The target is a DUF2963 domain-containing protein from Strawberry lethal yellows phytoplasma.

Target sequence: MNYQKTFYYLDGKTKRFVVEYYPDGKLNKATWFHKDGKTINCIIEYNPKTGKKTKYTKYNPDGTVFNEIYYNPNGSIKTTKKILIIHKKTYPK

Starting nanobody, numbered sequentially along the chain: EVQLVESGGGLVQTGDSLRLSCAASGSISTFMEIAWFRQAPGKQRELVARVFIFGITDYADFAKVRFTISRDTAKQTVYLQMSSLRPEDTAVYYCAVTGGRYDYWGQGTQVTVSS

The two are predicted to dock like this:
Amino acid sequence: MNYQKTFYYLDGKTKRFVVEYYPDGKLNKATWFHKDGKTINCIIEYNPKTGKKTKYTKYNPDGTVFNEIYYNPNGSIKTTKKILIIHKKTYPK
Amino acid sequence: EVQLVESGGGLVQTGDSLRLSCAASGSISTFMEIAWFRQAPGKQRELVARVFIFGITDYADFAKVRFTISRDTAKQTVYLQMSSLRPEDTAVYYCAVTGGRYDYWGQGTQVTVSS
Repeated sequence: MNYQKTFYYLDGKTKRFVVEYYPDGKLNKATWFHKDGKTINCIIEYNPKTGKKTKYTKYNPDGTVFNEIYYNPNGSIKTTKKILIIHKKTYPK
Repeated sequence: EVQLVESGGGLVQTGDSLRLSCAASGSISTFMEIAWFRQAPGKQRELVARVFIFGITDYADFAKVRFTISRDTAKQTVYLQMSSLRPEDTAVYYCAVTGGRYDYWGQGTQVTVSS
């Protein structure tokens, strides 16, 4: 089945990214962390046949999705989906 | 299976430069992590430099200024360019493919730096 490997910064302790491989060793996805080694920054998914990106997902600090980018087979951007919530409080202080 | 063969080691003087080569039996553009390690007598093996498939490179503190890792995908070869060599750089240098299902190591090449 698929397997994962964790890669660290040179301190050997702070997670940098986690890669998931298909059983044949081809890249399935990579999860990138912020410098704290705990908060997910983004996830990149790959086509096992071409090795090219298929999807990029950026996360907000609270773990919700900020945006998604979908890629064509040639590596160009196909679609961008942004989830941006801006709340302006007008209540008295 | 991947075979790795290091070359370019030898005896040099303090301040000299030396380029190590690591020839791979497979396409180096597919390896998640290719690295140079070194091991001096009586010491633990330590990372010198690495390059990820994503293009990111890392260097140990002692290597940041003086050493450069590079790839030649046409020749399936990884290089370690070493400059301003010092006696404390004396070690066996190993090329490795790591970060996949299996780790593969070369046999090592000796670098000796005299004062």

All structures here, and all verdicts on whether binding gains, loses or holds, come from computation rather than measurement.

## Variant 1: Arg50 and Phe54

In the binder's CDR2, Arg50 hydrogen-bonds to the backbone of target Tyr8, close to the target's like-charged Arg16. Binder Phe54 rests against target Phe17, Leu27 and Trp32. If we introduced Arg50→Tyr/Phe54→Tyr, should we expect the binder to improve?

Prediction: No, expect a steep decline. The variant cannot be placed reliably on the target, so the starting design remains the incumbent, the best so far. Losing the arginine's hydrogen bond may be responsible, though the two changes cannot be separated.

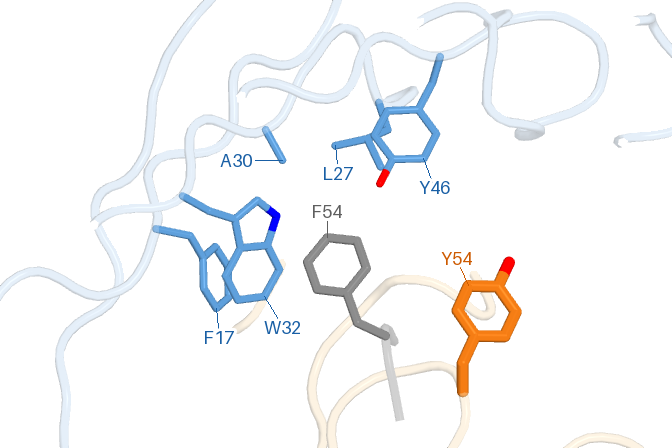
Phe54→Tyr overlaid on the earlier pose near target Phe17, Leu27 and Trp32, with the old side chain gray, the new one orange and target residues blue. Each close-up shows one of several predicted models, with close polar atoms joined by dashes; the text goes by what most predictions agree on, which may be fewer bonds.

## Variant 2: Ile56 and Tyr59

Also in CDR2, Ile56 leans on target Trp32, while Tyr59 only grazes target Leu10. Will Ile56→Trp/Tyr59→Phe let the binder engage the target more strongly?

Prediction: No, less strongly, and the incumbent stays. No dependable binding geometry emerges. Tryptophan may be too bulky beside target Trp32, but the lost tyrosine hydroxyl could also matter.

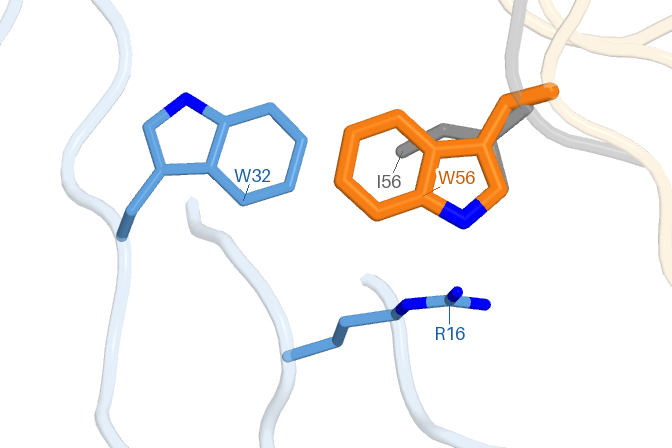
Ile56→Trp overlaid on the earlier pose, with target Arg16 and Trp32.

## Variant 3: Glu33 and Gly99

Glu33 in CDR1 brushes target Phe7, and the backbone of Gly99 in CDR3 hydrogen-bonds to target Tyr21. What happens to affinity when Glu33→Arg/Gly99→Tyr is introduced?

Prediction: Affinity falls sharply, and both changes are dropped. The model finds no convincing complex. Arginine may be unwelcome near target Lys5, or a tyrosine ring may not fit where glycine lets the loop approach closely.

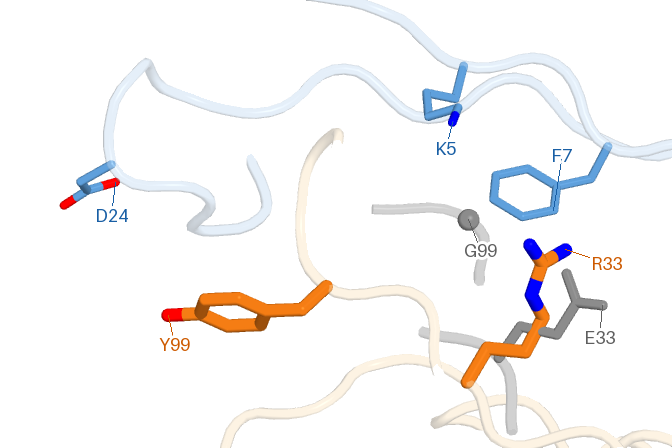
Glu33→Arg/Gly99→Tyr overlaid on the earlier pose, with target Lys5, Phe7 and Asp24.

## Variant 4: Ile56 and Asp58

Binder Ile56 touches target Trp32. Nearby in CDR2, Asp58 lies against target Leu10 and forms a salt bridge with target Arg16. How would you summarise the binding consequence of Ile56→Glu/Asp58→Gln?

Prediction: Greatly reduced binding, so the incumbent stands. The variant's position on the target is uncertain. It puts a charge into a hydrophobic contact and removes the charge from a salt bridge, and either could be costly.

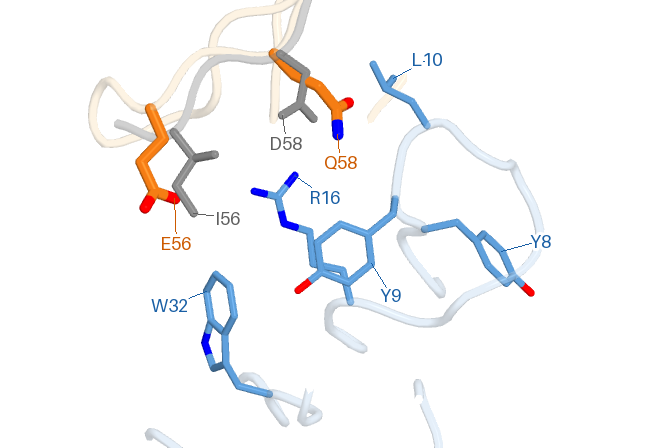
Ile56→Glu/Asp58→Gln overlaid on the earlier pose, with target Leu10, Arg16 and Trp32.

## Variant 5: Thr98

Thr98 in CDR3 has no persistent contact with the target. If we introduced Thr98→Val, should we expect an improvement?

Prediction: No, expect no meaningful change, and the incumbent is kept. Valine also makes no lasting contact, and binder Arg101 loses touch with target Tyr3. Valine closely matches threonine's branched shape, which may explain the tolerance.

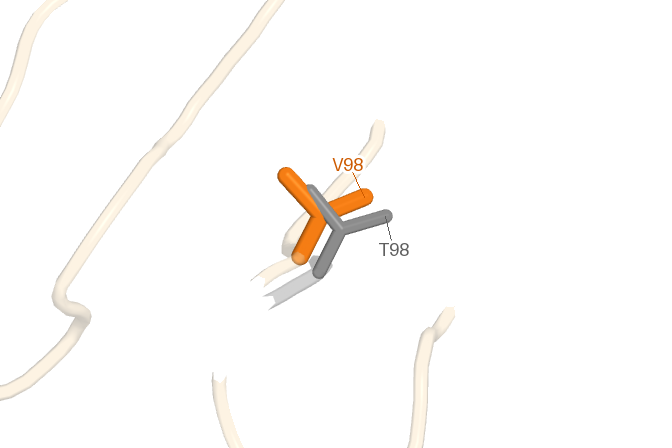
Thr98→Val, with no target residue near enough to be drawn.

## Variant 6: Met32 and Arg101

Met32 in CDR1 lies across target Phe7, Phe17, Val19 and Tyr21, and Arg101 in CDR3 meets target Tyr3. Will Met32→Val/Arg101→Gly give a stronger grip?

Prediction: No, a weaker one, and the pair is discarded. Val32 keeps the methionine's partners, but Gly101 loses target Tyr3, and binder Gly100 loses its backbone hydrogen bond to target Lys5. This suggests a loosened CDR3, although neither change is tested alone.

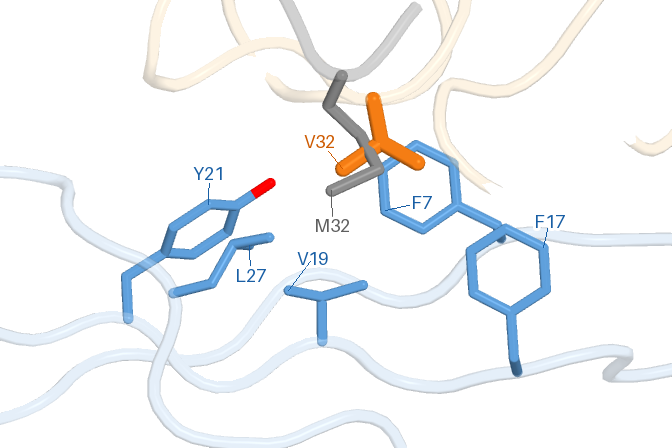
Met32→Val, with target Phe7, Phe17, Val19 and Tyr21.

## Variant 7: Arg50 and Asp58

Binder Arg50 bonds to the backbone of target Tyr8, and binder Asp58 pairs with target Arg16. What happens to affinity with Arg50→Gly/Asp58→Met?

Prediction: Affinity drops steeply, leaving the incumbent in place. No trustworthy arrangement is found. Neither new residue can supply the old polar interaction, so CDR2 may have lost what positions it.

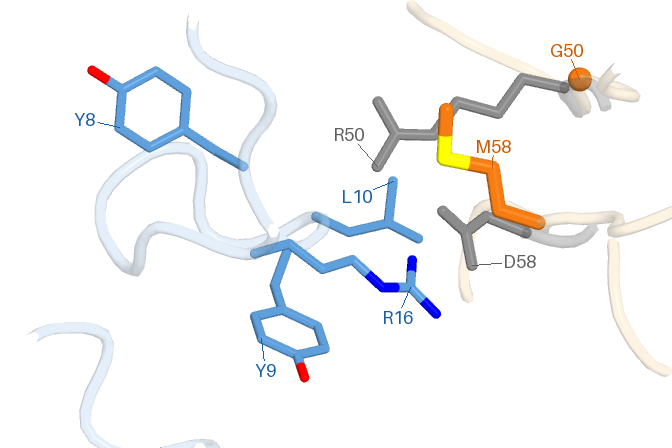
Arg50→Gly/Asp58→Met overlaid on the earlier pose, with target Tyr8, Leu10 and Arg16.

## Variant 8: Arg50 and Phe52

Binder Arg50 makes its hydrogen bond despite the nearby positive charge of target Arg16. Phe52 in CDR2 nestles against target Phe7 and Phe17. What is the binding consequence of Arg50→Glu/Phe52→Ser?

Prediction: Much reduced binding, and neither change is kept. The modelled complex is unreliable. Glutamate might attract target Arg16, but it cannot donate arginine's hydrogen bond, and serine gives up the aromatic packing. Either loss could outweigh the charge match.

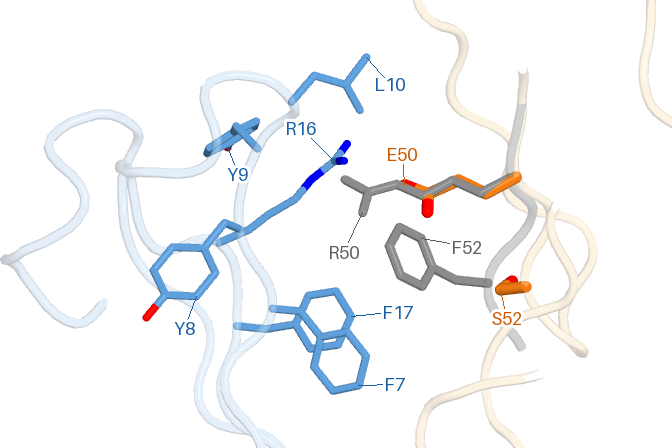
Arg50→Glu/Phe52→Ser overlaid on the earlier pose, with target Phe7, Tyr8, Arg16 and Phe17.

## Variant 9: Asp58

Binder Asp58 touches target Leu10 and offers its carboxylate to target Arg16. If we introduced Asp58→Ser alone, should the binder improve?

Prediction: No, expect a large decline, and the incumbent holds. The binder no longer settles convincingly on the target. This single change shows that Asp58 matters in the model, probably because a neutral side chain cannot replace its salt bridge.

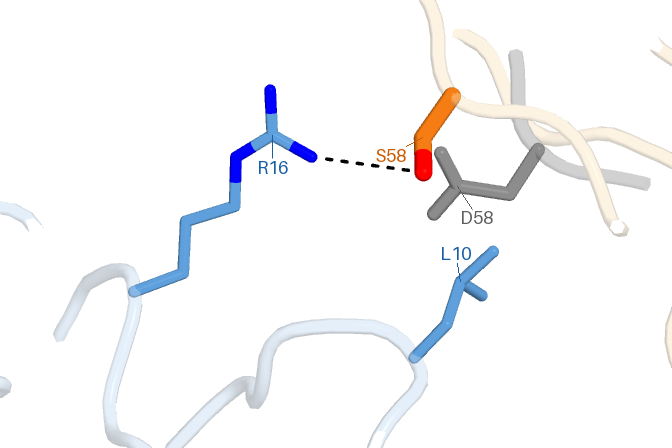
Asp58→Ser, with target Leu10 and Arg16.

## Variant 10: Arg50

Binder Arg50 combines a hydrogen bond to target Tyr8 with possible repulsion from target Arg16. Will Arg50→Met let the binder engage more strongly?

Prediction: No, far less strongly, so arginine stays. The variant has no well-defined placement. Methionine is long and flexible but lacks the guanidinium group, so the hydrogen bond appears to be worth more than relief from the like charge.

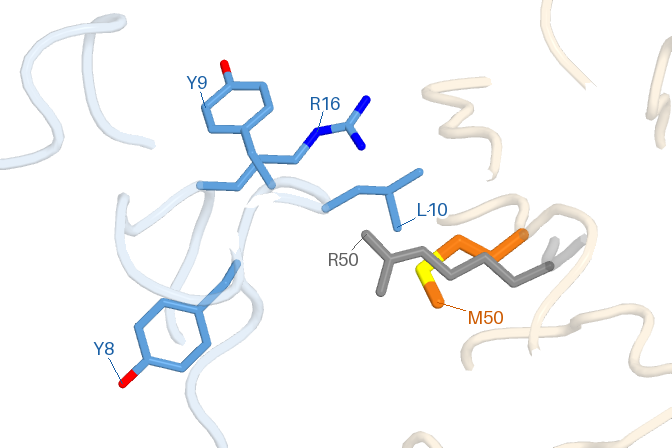
Arg50→Met, with target Tyr8, Leu10 and Arg16.

## Variant 11: Glu33

Binder Glu33 makes only glancing contact with the ring of target Phe7. What happens to affinity when Glu33→Met is introduced?

Prediction: Affinity rises, and this variant becomes the incumbent. Met33 sits firmly against target Phe7, whose ring probably suits a nonpolar neighbour better than a charged one. Binder Phe54 also gains target Ala30, and binder Asp103 forms a salt bridge with target Lys5, while the backbone hydrogen bonds from binder Gly99 and Gly100 disappear.

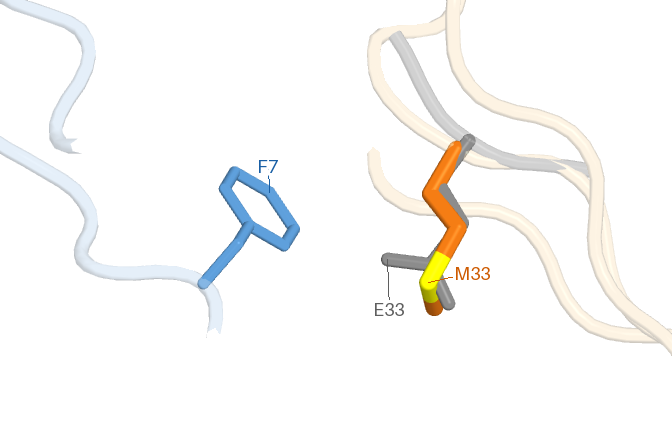
Glu33→Met, with target Phe7.

## Variant 12: Thr98

In the new incumbent, binder Thr98 rests against target Lys5. How would you summarise the effect of Thr98→Ala on binding?

Prediction: Reduced binding, so threonine is retained. Alanine makes no lasting target contact, and binder Phe54 loses target Leu27. The Gly99 and Gly100 hydrogen bonds return and binder Met32 gains target Phe17, apparently without compensating. Since valine was tolerated earlier, branched bulk may be what counts here.

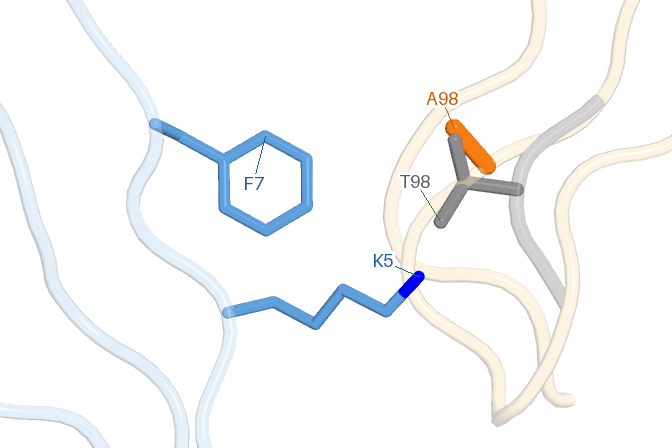
Thr98→Ala, with target Lys5 and Phe7.

## Variant 13: Tyr59

Binder Tyr59 sits at the rim of the interface, just reaching target Leu10. If we introduced Tyr59→Trp, should we expect a gain?

Prediction: No, expect about the same binding, and the incumbent remains. Tryptophan touches target Leu10 just as lightly, so its larger ring probably adds little. Elsewhere, binder Met32 trades target Tyr21 for Phe17, and binder Arg101 gains a backbone hydrogen bond with target Tyr3.

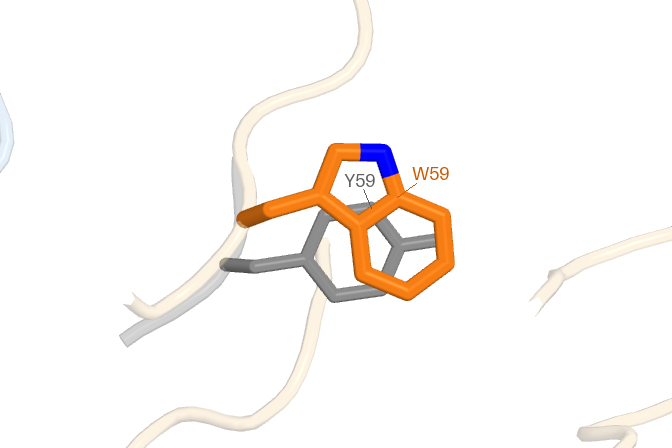
Tyr59→Trp, with no target residue close enough to appear.

## Variant 14: Asp58 and Asp103

Binder Asp58 forms a salt bridge with target Arg16, and Asp103 in CDR3 forms one with target Lys5. Will Asp58→Met/Asp103→Ser strengthen engagement?

Prediction: No, it is much weaker, and both aspartates stay. No credible binding mode is found. Losing Asp58 was already very costly by itself, so this says little about Asp103.

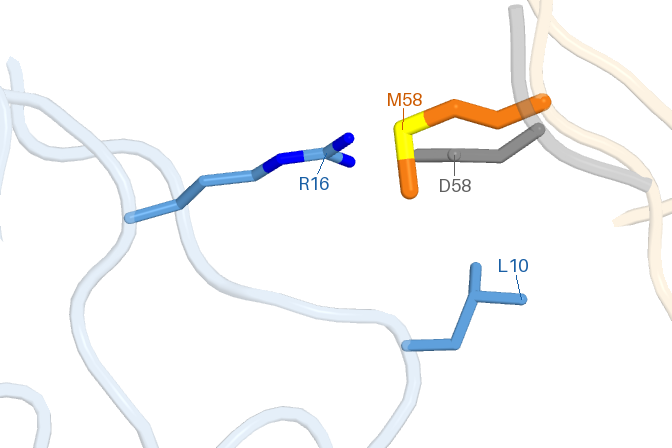
Asp58→Met overlaid on the earlier pose, with target Leu10 and Arg16.

## Variant 15: Phe54 and Arg101

Binder Phe54 now contacts target Phe17, Val19, Leu27, Ala30, Trp32 and Tyr46. Binder Arg101 lies against target Tyr3 and Tyr21 and hydrogen-bonds with both. What happens to affinity with Phe54→Trp/Arg101→Thr?

Prediction: Affinity rises, and both changes join Met33 in the incumbent. Trp54 contacts target Phe17, Ala30, Trp32 and Ile44 and hydrogen-bonds to Tyr46, while Thr101 keeps only its packing against target Tyr3. Binder Ile56 gains target Phe17, and binder Met32 loses target Tyr21. The indole's broad face and NH donor plausibly suit this patch, though the credit cannot be divided between the changes.

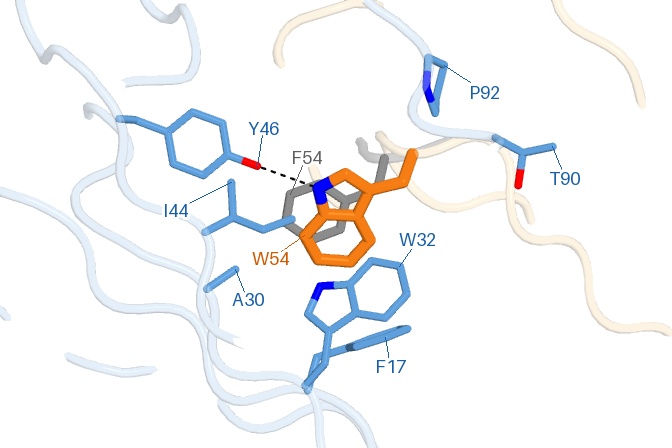
Phe54→Trp, with target Phe17, Ala30, Trp32, Ile44 and Tyr46.

## Variant 16: Thr30 and Met32

In CDR1, Thr30 has no regular partner on the target, while Met32 touches target Phe7, Val19 and Leu27. What is the binding consequence of Thr30→Arg/Met32→Val?

Prediction: Enhanced binding, and the pair is carried into the incumbent. Val32 meets target Phe7, Val19 and Tyr21, while Arg30 finds no stable partner. Compact valine may fit this hydrophobic surface well, but it also featured in the weaker Variant 6, and the contacts do not establish which change helps.

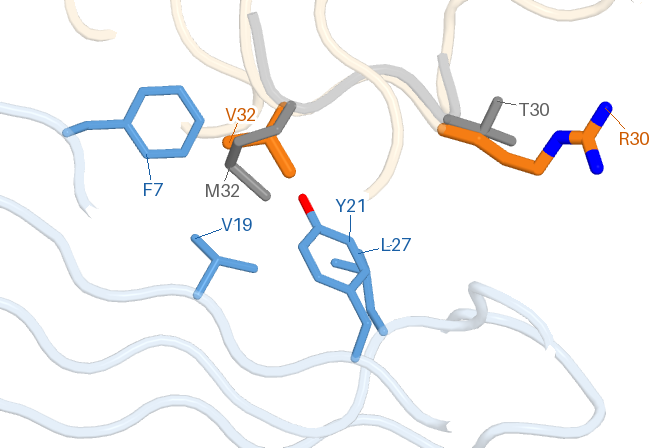
Thr30→Arg/Met32→Val, with target Phe7, Val19, Tyr21 and Leu27.

## Variant 17: Asp58 and Gly100

Binder Asp58 still contacts target Leu10 and Arg16, and Gly100 in CDR3 skims target Lys5 and Tyr21. If we introduced Asp58→Tyr/Gly100→Asp, should the binder improve?

Prediction: No, expect a severe decline, and the incumbent is unchanged. The variant cannot be positioned with confidence. The missing salt bridge to target Arg16 is again the likely cause, and it could mask any effect of Asp100.

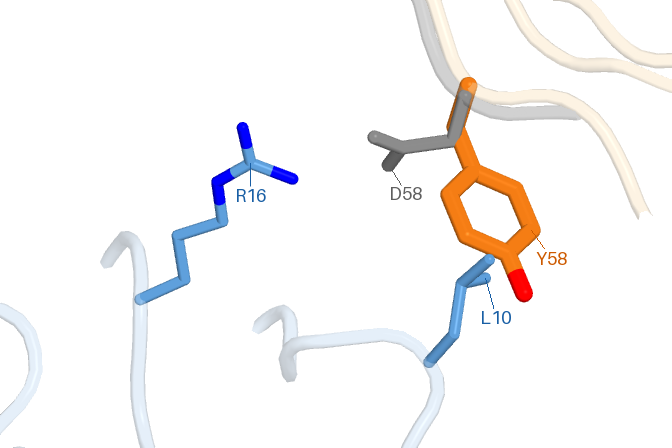
Asp58→Tyr overlaid on the earlier pose, with target Leu10 and Arg16.

## What the target wants

The best design is Variant 16, carrying Thr30→Arg/Met32→Val/Glu33→Met/Phe54→Trp/Arg101→Thr. It is predicted to bind far better than the start, with moderate confidence in the modelled interface.

Final sequence: EVQLVESGGGLVQTGDSLRLSCAASGSISRFVMIAWFRQAPGKQRELVARVFIWGITDYADFAKVRFTISRDTAKQTVYLQMSSLRPEDTAVYYCAVTGGTYDYWGQGTQVTVSS

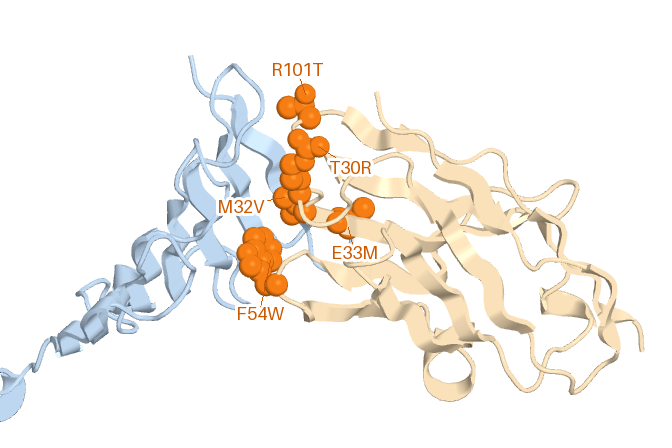
The final complex, with the target pale blue, the binder pale orange and the side chains that differ from the start as orange spheres.

The predictions favor keeping two polar anchors in the binder's CDR2: Arg50, bonded to the backbone of target Tyr8, and Asp58, paired with target Arg16. Every variant replacing either fared far worse, including a single change at each.

Across the target's aromatic-rich strands, they favor hydrophobic side chains. Binder Val32 covers target Phe7, Val19 and Tyr21, and Met33 adds contact with Phe7, the only gain traced to a single change. Binder Phe52 and Ile56 contact target Phe17 and, respectively, Phe7 and Trp32. Binder Trp54 spans target Phe17, Ala30 and Trp32 while hydrogen-bonding to Tyr46. At binder position 98, a branched residue such as threonine suits target Lys5 and Phe7.

The predictions most clearly argue against removing either anchor or trimming position 98 to alanine. Paired changes also suggest caution with charge at binder positions 33 and 56, tryptophan at 56, serine at 52, bulk at 99 and glycine at 101.